# Fitting a minibinder to keratin-associated protein 9-1-like

The surface this binder covers is a row of short strands edged by loops, with a hydrophobic middle and polar or charged side chains around the rim. It belongs to keratin-associated protein 9-1-like from Obtectomera, and the design that lies across it is an 89-residue minibinder. All structures and binding outcomes here come from computation, not measurement.

Target sequence: MEVSTVGDLSTVECYGPFCTAACDGVTNVCMSKCVGRSCEALCRSTSCVTFGMGTVSTSSCLGHACFANCTGEGCISLCEGTGCAAECHAIKCQAHCAGADCDSRCFGGLCKHTTSGKND

Starting binder: DLKSVTKKAKTKYGTASIAKDKDRKNIYSGLVKLKLSKDERTYYFLSLDKNGKISILDLNGMSAIPVDKNSKEAKKAIAVFEKAVKELQ

Predicted structure:
């Protein structure tokens, strides 16, 4: 089902090892999802959501108030932007956020998370 | 000018971080962090279109799933979002 916000929801998905899903919805909500070992889900937009599902997968969003999440052993979620959030759910996963008022959380044994912001 | 129009708002239900697209007036979108308990929170993605229609996506479960806007959690998320929109205007 497509959800309409500022226009159309832009959705990009990929399935398979090392697949890459990349979405650039400058004016629309943009969702990028990848499923597979070492897959990448990338999104560059203010209204950006990324999901990475797979061992050593990477989920990256660049934009204000964007959201990145991942699952799969050793997966990494990254967000950059004011008010962004990054989460990860797996053993040894990492969640990192950069931006004013950003949020990061990790769930899983030996997981890591970091929060980095600017005062400027 | 996406970077210059973000806003954070706090309520008893949680916080919202939203952005306004200056190229399309009266269009807002962003992330609502809804407080479930002291150490438990969840995220919804909300938007307001030019016609005043609010859309809400549940971000749990590694997908973005439309939500019944009449549910208890959706009503709270909408309230937080609307406060942030009002304060940005």
């Amino acid at each position: 089902m497509e959800v309409s916000t500022v226009g159309d929801l832009s959705t990009v998905e990929c399935y398979g090892p090392f697949c890459t899903a990349a979405c650039d919805g400058v004016t629309n909500v943009c969702m990028s999802k990848c499923v597979g070992r070492s897959c990448e889900a990338l999104c560059r937009s203010t209204s950006c959501v990324t999901f990475g599902m797979g061992t050593v997968s990477t989920s990256s969003c660049l934009g204000h108030a964007c959201f990145a999440n991942c699952t799969g052993e050793g997966c990494i979620s990254l967000c950059e932007g004011t008010g962004c959030a990054a989460e990860c759910h797996a053993i040894k996963c990492q969640a990192h956020c950069a931006g004013a008022d950003c949020d990061s959380r990790c769930f899983g044994g030996l997981c890591k998370h970091t929060t980095s912001g600017k005062n400027d | 000018d996406l970077k210059s129009v973000t806003k954070k708002a706090k309520t008893k239900y949680g916080t919202a971080s939203i952005a306004k697209d200056k190229d399309r007036k009266n269009i807002y979108s962003g992330l609502v962090k809804l407080k479930l308990s002291k150490d438990e929170r969840t995220y919804y993605f909300l938007s307001l279109d030019k016609n005043g229609k609010i859309s809400i996506l549940d971000l749990n479960g590694m997908s973005a799933i439309p939500v019944d806007k009449n549910s208890k959690e959706a009503k709270k998320a909408i309230a937080v979002f609307e406060k942030a929109v009002k304060e940005l205007q």

Each candidate is made from the best design so far, called the template, and compared with it. Residues belong to the binder unless labelled as the target's.

## The central patch and its flanks

Candidate 1 is L59Q. In the template, this loop leucine rests against target V49 and F67. Does L59Q leave the predicted affinity intact?

Result: No, predicted affinity drops sharply, and the template stays. No reliable binding pose emerges, so the glutamine's contacts are unknown. A polar amide is probably costly to bury against side chains that offer it no hydrogen bonds.

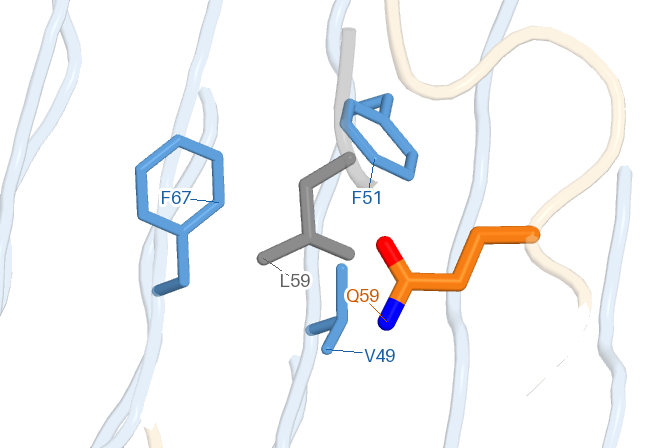
L59Q laid onto the template's pose, with the old side chain gray, the new one orange, and target V49, F51 and F67 blue. Dashes in these pictures mark polar contacts in a single prediction; the text goes by what most predictions agree on, which may be fewer bonds.

Candidate 2 is R41K + L59I. Besides changing the same leucine, it replaces fourth-strand R41, which forms a salt bridge with target D103 and lies against the like-charged target R105, sharing a backbone hydrogen bond with it. How do these edits alter the modelled interaction?

Result: They leave its predicted strength about the same, and the template stays. The pose shifts: K41 remains against target R105 but loses both bonds, while I59 meets target F51 and F67. Isoleucine is plausibly tolerated because it keeps the patch covered with hydrocarbon.

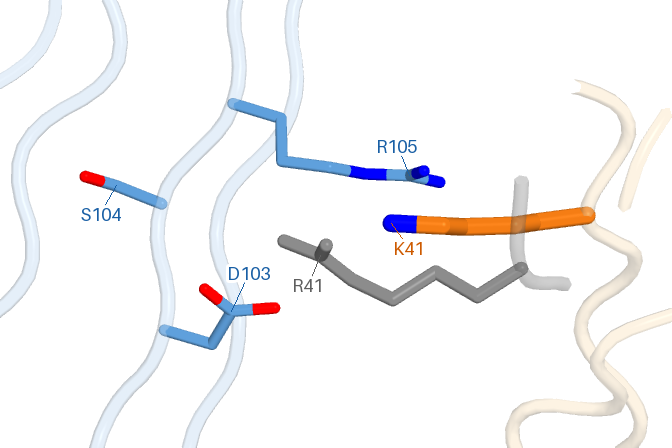
R41K beside target D103, S104 and R105.

Candidate 3 is L31W + M62L. Third-strand L31 touches target A65 and F67. Loop residue M62 spreads over target F51, M53, N69, C70 and T71, with a backbone hydrogen bond to target K33. Does this candidate gain or lose predicted affinity?

Result: It is predicted to lose a great deal and is dropped. The binder cannot be placed with confidence. Tryptophan may be too bulky, or branched leucine may fit poorly where flexible methionine lies, but the two effects cannot be separated.

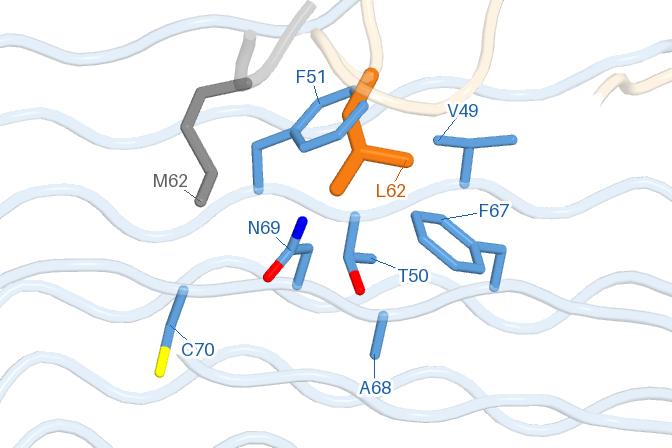
M62L laid onto the template's pose, near target F51, F67, N69 and C70.

Candidate 4 is I27M, at a third-strand position with no lasting target contact. Is there reason to worry about its effect on predicted binding?

Result: No, it seems to leave predicted binding alone, and the template stays. M27 only grazes target N28, probably too lightly to matter.

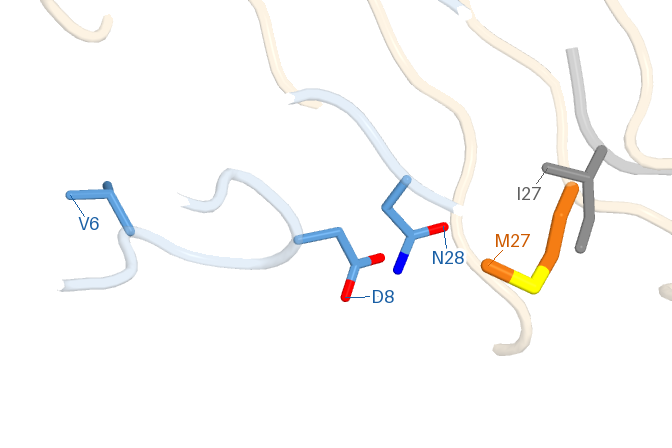
I27M near target V6, D8 and N28.

## The fourth strand and the loop at position 62

Candidate 5 is F45L. This fourth-strand phenylalanine lies against target V29, S47 and V49. Does F45L leave the predicted affinity intact?

Result: No, predicted affinity actually increases, and F45L joins the template. L45 keeps target V29 and S47 but no longer reaches target V49. Hydrogen bonds appear between R24 and the backbone of target T46, and between the G30 backbone and target S47, while Y43 loses its bond to target D103. The smaller side chain may let neighbouring parts of the binder settle closer.

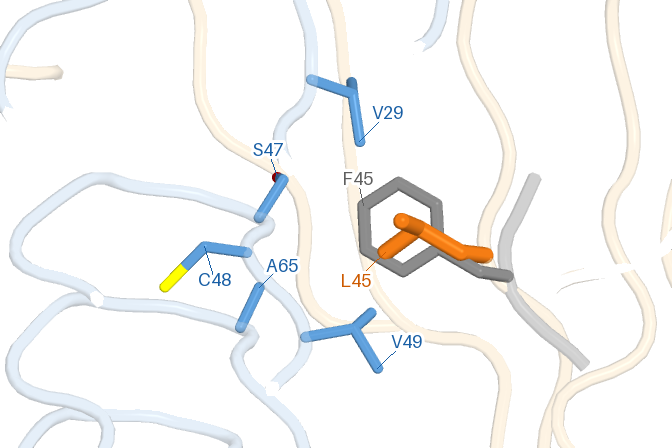
F45L among target V29, S47, V49 and A65.

Candidate 6 is M62G, which replaces the methionine lying over target F51, M53 and N69 through T71. How does this edit alter the modelled interaction?

Result: The predicted interaction is greatly diminished, so M62 stays. G62 merely brushes target K33, F51, M53 and N69, and the backbone hydrogen bond is gone. Glycine has no side chain to cover this surface and may also loosen the loop.

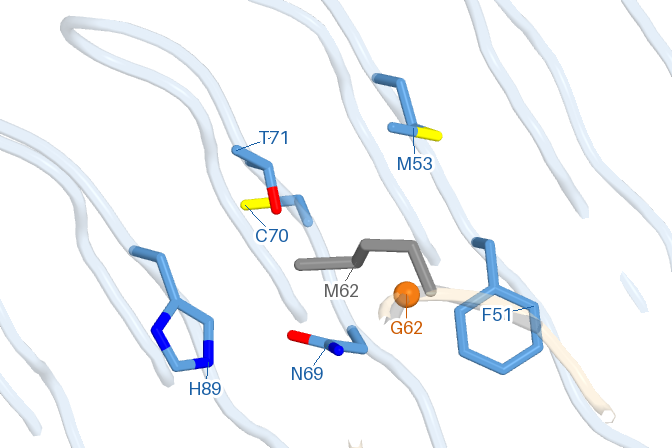
M62G over target F51, M53, N69, C70 and T71.

Candidate 7 is S47P. The binder's S47 sits in the fourth strand and makes no consistent contact with the target. Does the candidate gain or lose predicted affinity?

Result: It loses predicted affinity and is set aside. P47 makes no consistent contact either, but the pose shifts, with K8 no longer resting on target D101 or R24 on target T27. Proline lacks a backbone amide hydrogen and suits strands poorly, so it may distort the sheet that presents the contacting residues.

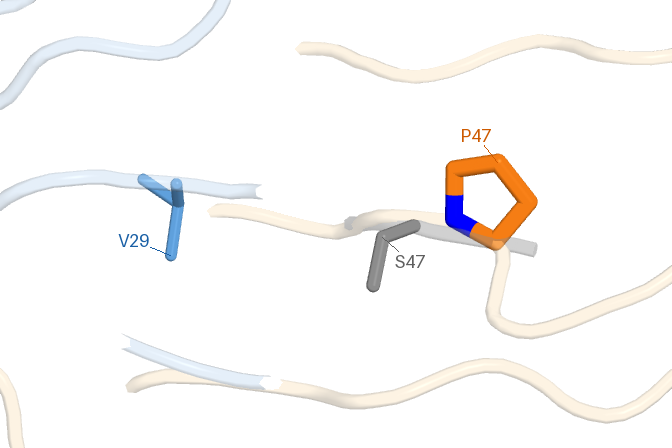
The binder's S47P edit near target V29.

Candidate 8 is S29A + M62G. Third-strand S29 hydrogen bonds to target S47, and M62 covers the surface around target F51 and M53. Should this pair raise concern about predicted binding?

Result: Yes, binding is predicted to worsen greatly, and neither edit is kept. A29 has a backbone hydrogen bond to target S47, while G62 only skims target K33, F51 and M53. M62G alone already causes a large loss, so this says little about S29A.

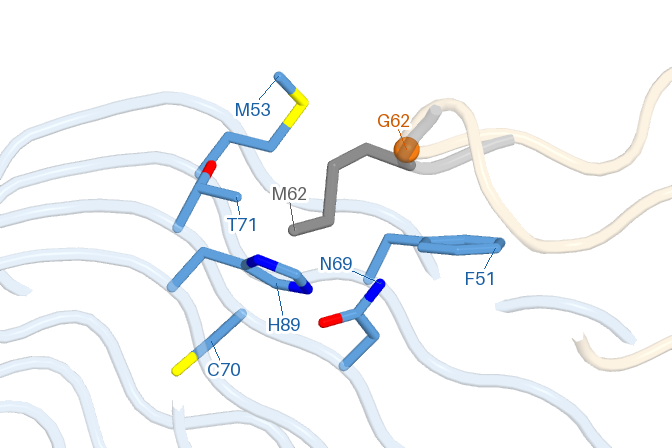
M62G in candidate 8, with target F51, M53, N69 and T71.

## The third and fifth strands

Candidate 9 is L36K + L57F. Third-strand L36 has no regular partner on the target, while fifth-strand L57 touches target L9. Do these edits leave the predicted affinity intact?

Result: No, predicted affinity rises, and both join the template. F57 still meets target L9, and K36 finds no regular partner. Elsewhere, L59 reaches target F51, A64 meets target M31, and D39 gains a backbone hydrogen bond to target R105. The aromatic ring may help seat the adjoining loop, but neither edit is tested alone, so the credit belongs to the pair.

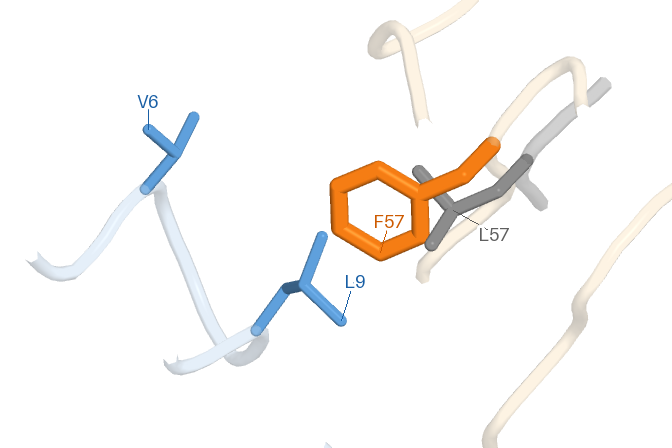
L57F beside target V6 and L9.

Candidate 10 is L31I, changing the leucine that sits against target A65 and F67. How does this edit alter the modelled interaction?

Result: The predicted interaction is diminished, so L31 stays. I31 keeps target F67 but trades target A65 for target C66, and S55 loses a hydrogen bond to target D8. Despite some new contacts elsewhere, branching next to the backbone appears to fit this spot less well.

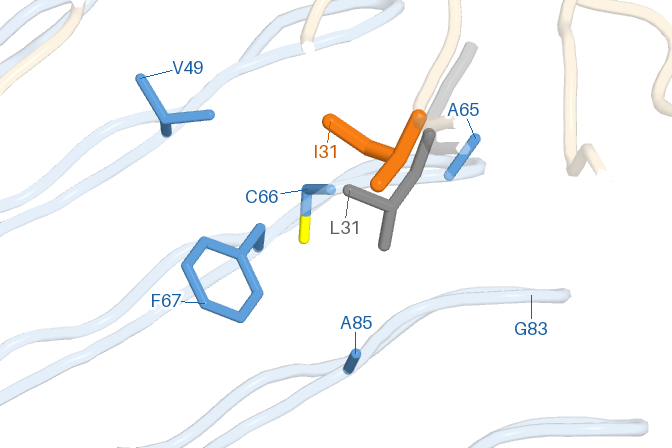
L31I against target A65, C66 and F67.

Candidate 11 is G30V. This third-strand glycine makes a backbone hydrogen bond to target S47. Does the candidate gain or lose predicted affinity?

Result: It is predicted to lose heavily, and G30 stays. V30 hardly touches target S47. Its backbone bond disappears, as does a hydrogen bond from S29 to the same residue. The strand probably approaches too closely here to accommodate valine.

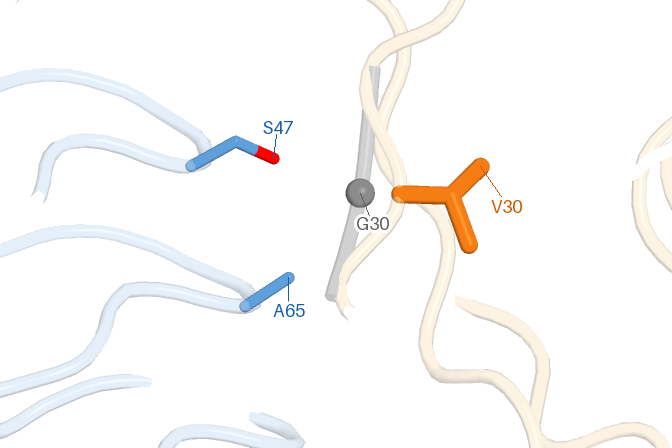
G30V beside target S47 and A65.

## The loops and the rim

Candidate 12 is D49A + L59R. Fourth-strand D49 sits near the like-charged target D8, and L59 now covers target V49, F51 and F67. Is there cause for worry about predicted binding?

Result: Yes, binding is predicted to be far weaker, and the template stays. No dependable pose emerges. Removing a charge repulsion might be expected to help, so arginine on the hydrophobic patch is the likelier cause. That agrees with L59Q, though L59R is not isolated.

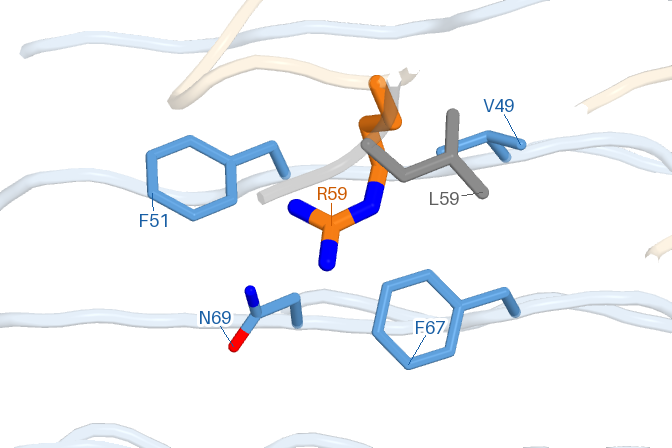
L59R laid onto the template's pose, near target V49, F51, F67 and N69.

Candidate 13 is K25E + L59M. Loop residue K25 forms a salt bridge with target D8, and L59 occupies the central patch. Do these edits leave the predicted affinity intact?

Result: No, predicted affinity drops, and neither is kept. M59 touches the same target residues as leucine. E25 makes a backbone-to-backbone hydrogen bond with target T27 but loses the salt bridge, and R41 loses its bridge to target D103. Reversing the charge near an aspartate is a plausible cause, although methionine may also fit less snugly.

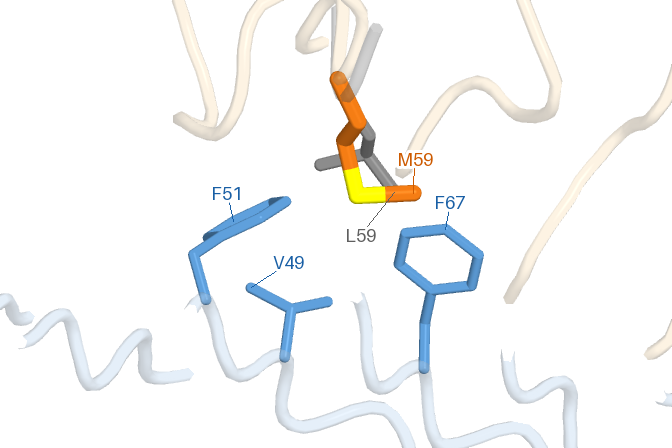
L59M against target V49, F51 and F67.

Candidate 14 is R24A. This loop arginine lies along target V26 and T27 and hydrogen bonds to the backbone of target T46. How does R24A alter the modelled interaction?

Result: It leaves the predicted strength essentially unaltered, and the template stays. A24 keeps none of those contacts, so the contacts alone do not explain the outcome. Perhaps holding a flexible arginine in place costs about as much as it returns.

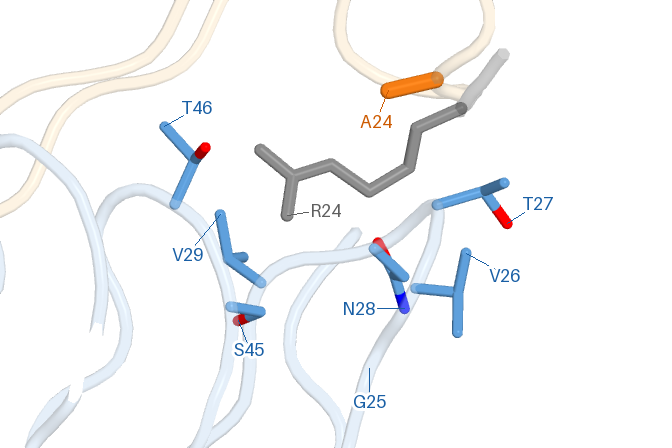
R24A near target V26, T27 and T46.

Candidate 15 is S4N + Y43F. Loop residue S4 grazes target T46 and H64. Fourth-strand Y43 rests on target F67 and E87 and hydrogen bonds to the latter. Does the candidate gain or lose predicted affinity?

Result: Neither; predicted affinity is roughly conserved, and the template stays. N4 brushes target H64, while F43 keeps both ring contacts without the hydrogen bond. This suggests that the tyrosine hydroxyl is dispensable.

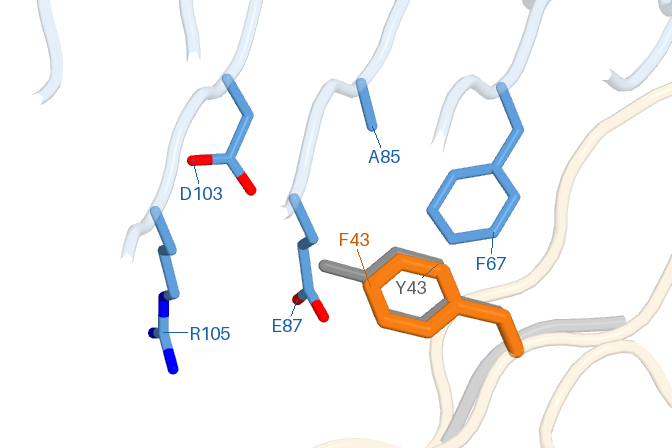
Y43F among target F67, A85, E87 and D103.

Candidate 16 is K25Y + A64K. Both positions are in loops, where K25 pairs with target D8 and A64 touches target M31. Should these edits raise concern about predicted binding?

Result: Yes, binding is predicted to worsen sharply, and neither is kept. Y25 exchanges the salt bridge for a backbone-to-backbone hydrogen bond with target T27. K64 leaves target M31, lies against target L9 and hydrogen bonds to target T11. The lost charge pair, a long charged residue in alanine's place, or both could be responsible.

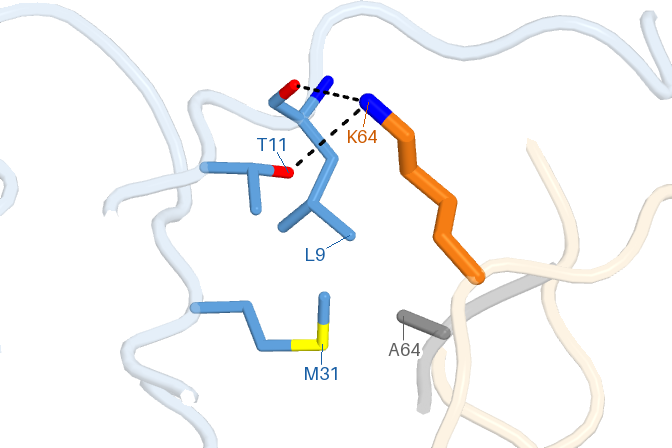
A64K near target L9, T11 and M31.

## The whole interface

The best design is candidate 9, which carries L36K + F45L + L57F. It is predicted to bind far better than the starting binder, and its interface is modelled with confidence.

Final binder: DLKSVTKKAKTKYGTASIAKDKDRKNIYSGLVKLKKSKDERTYYLLSLDKNGKISIFDLNGMSAIPVDKNSKEAKKAIAVFEKAVKELQ

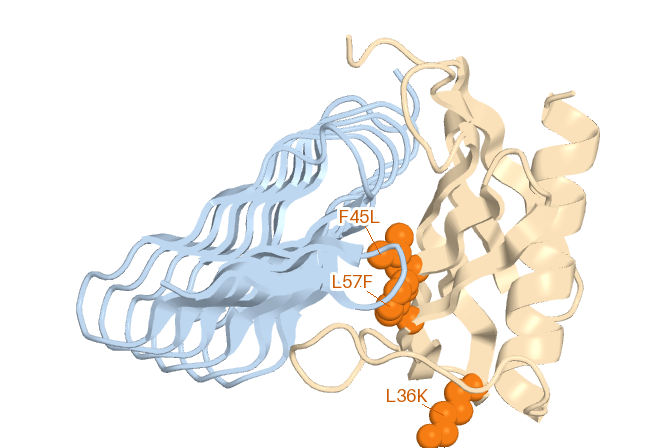
The final complex, with the target pale blue, the binder pale orange, and side chains that differ from the start as orange spheres.

The predictions favor hydrophobic cover for target V49, F51, M53 and F67, supplied by L31, L59 and M62. Shape matters too: position 31 prefers leucine to isoleucine, and position 45 prefers leucine to phenylalanine. Position 59 accepts isoleucine, at least alongside R41K, and position 62 does best with methionine. Glycine at 30 suits the close approach to target S47, and F57 is favored together with K36.

At the rim, the predictions tolerate alanine at 24, methionine at 27 and, within paired edits, lysine at 41 and phenylalanine at 43. They lean toward keeping K25 opposite target D8 and a small residue at 64, though neither is tested alone. They argue against polar or charged residues at 59, removing the side chain at 62, adding bulk at 30, and placing proline in the strand at 47.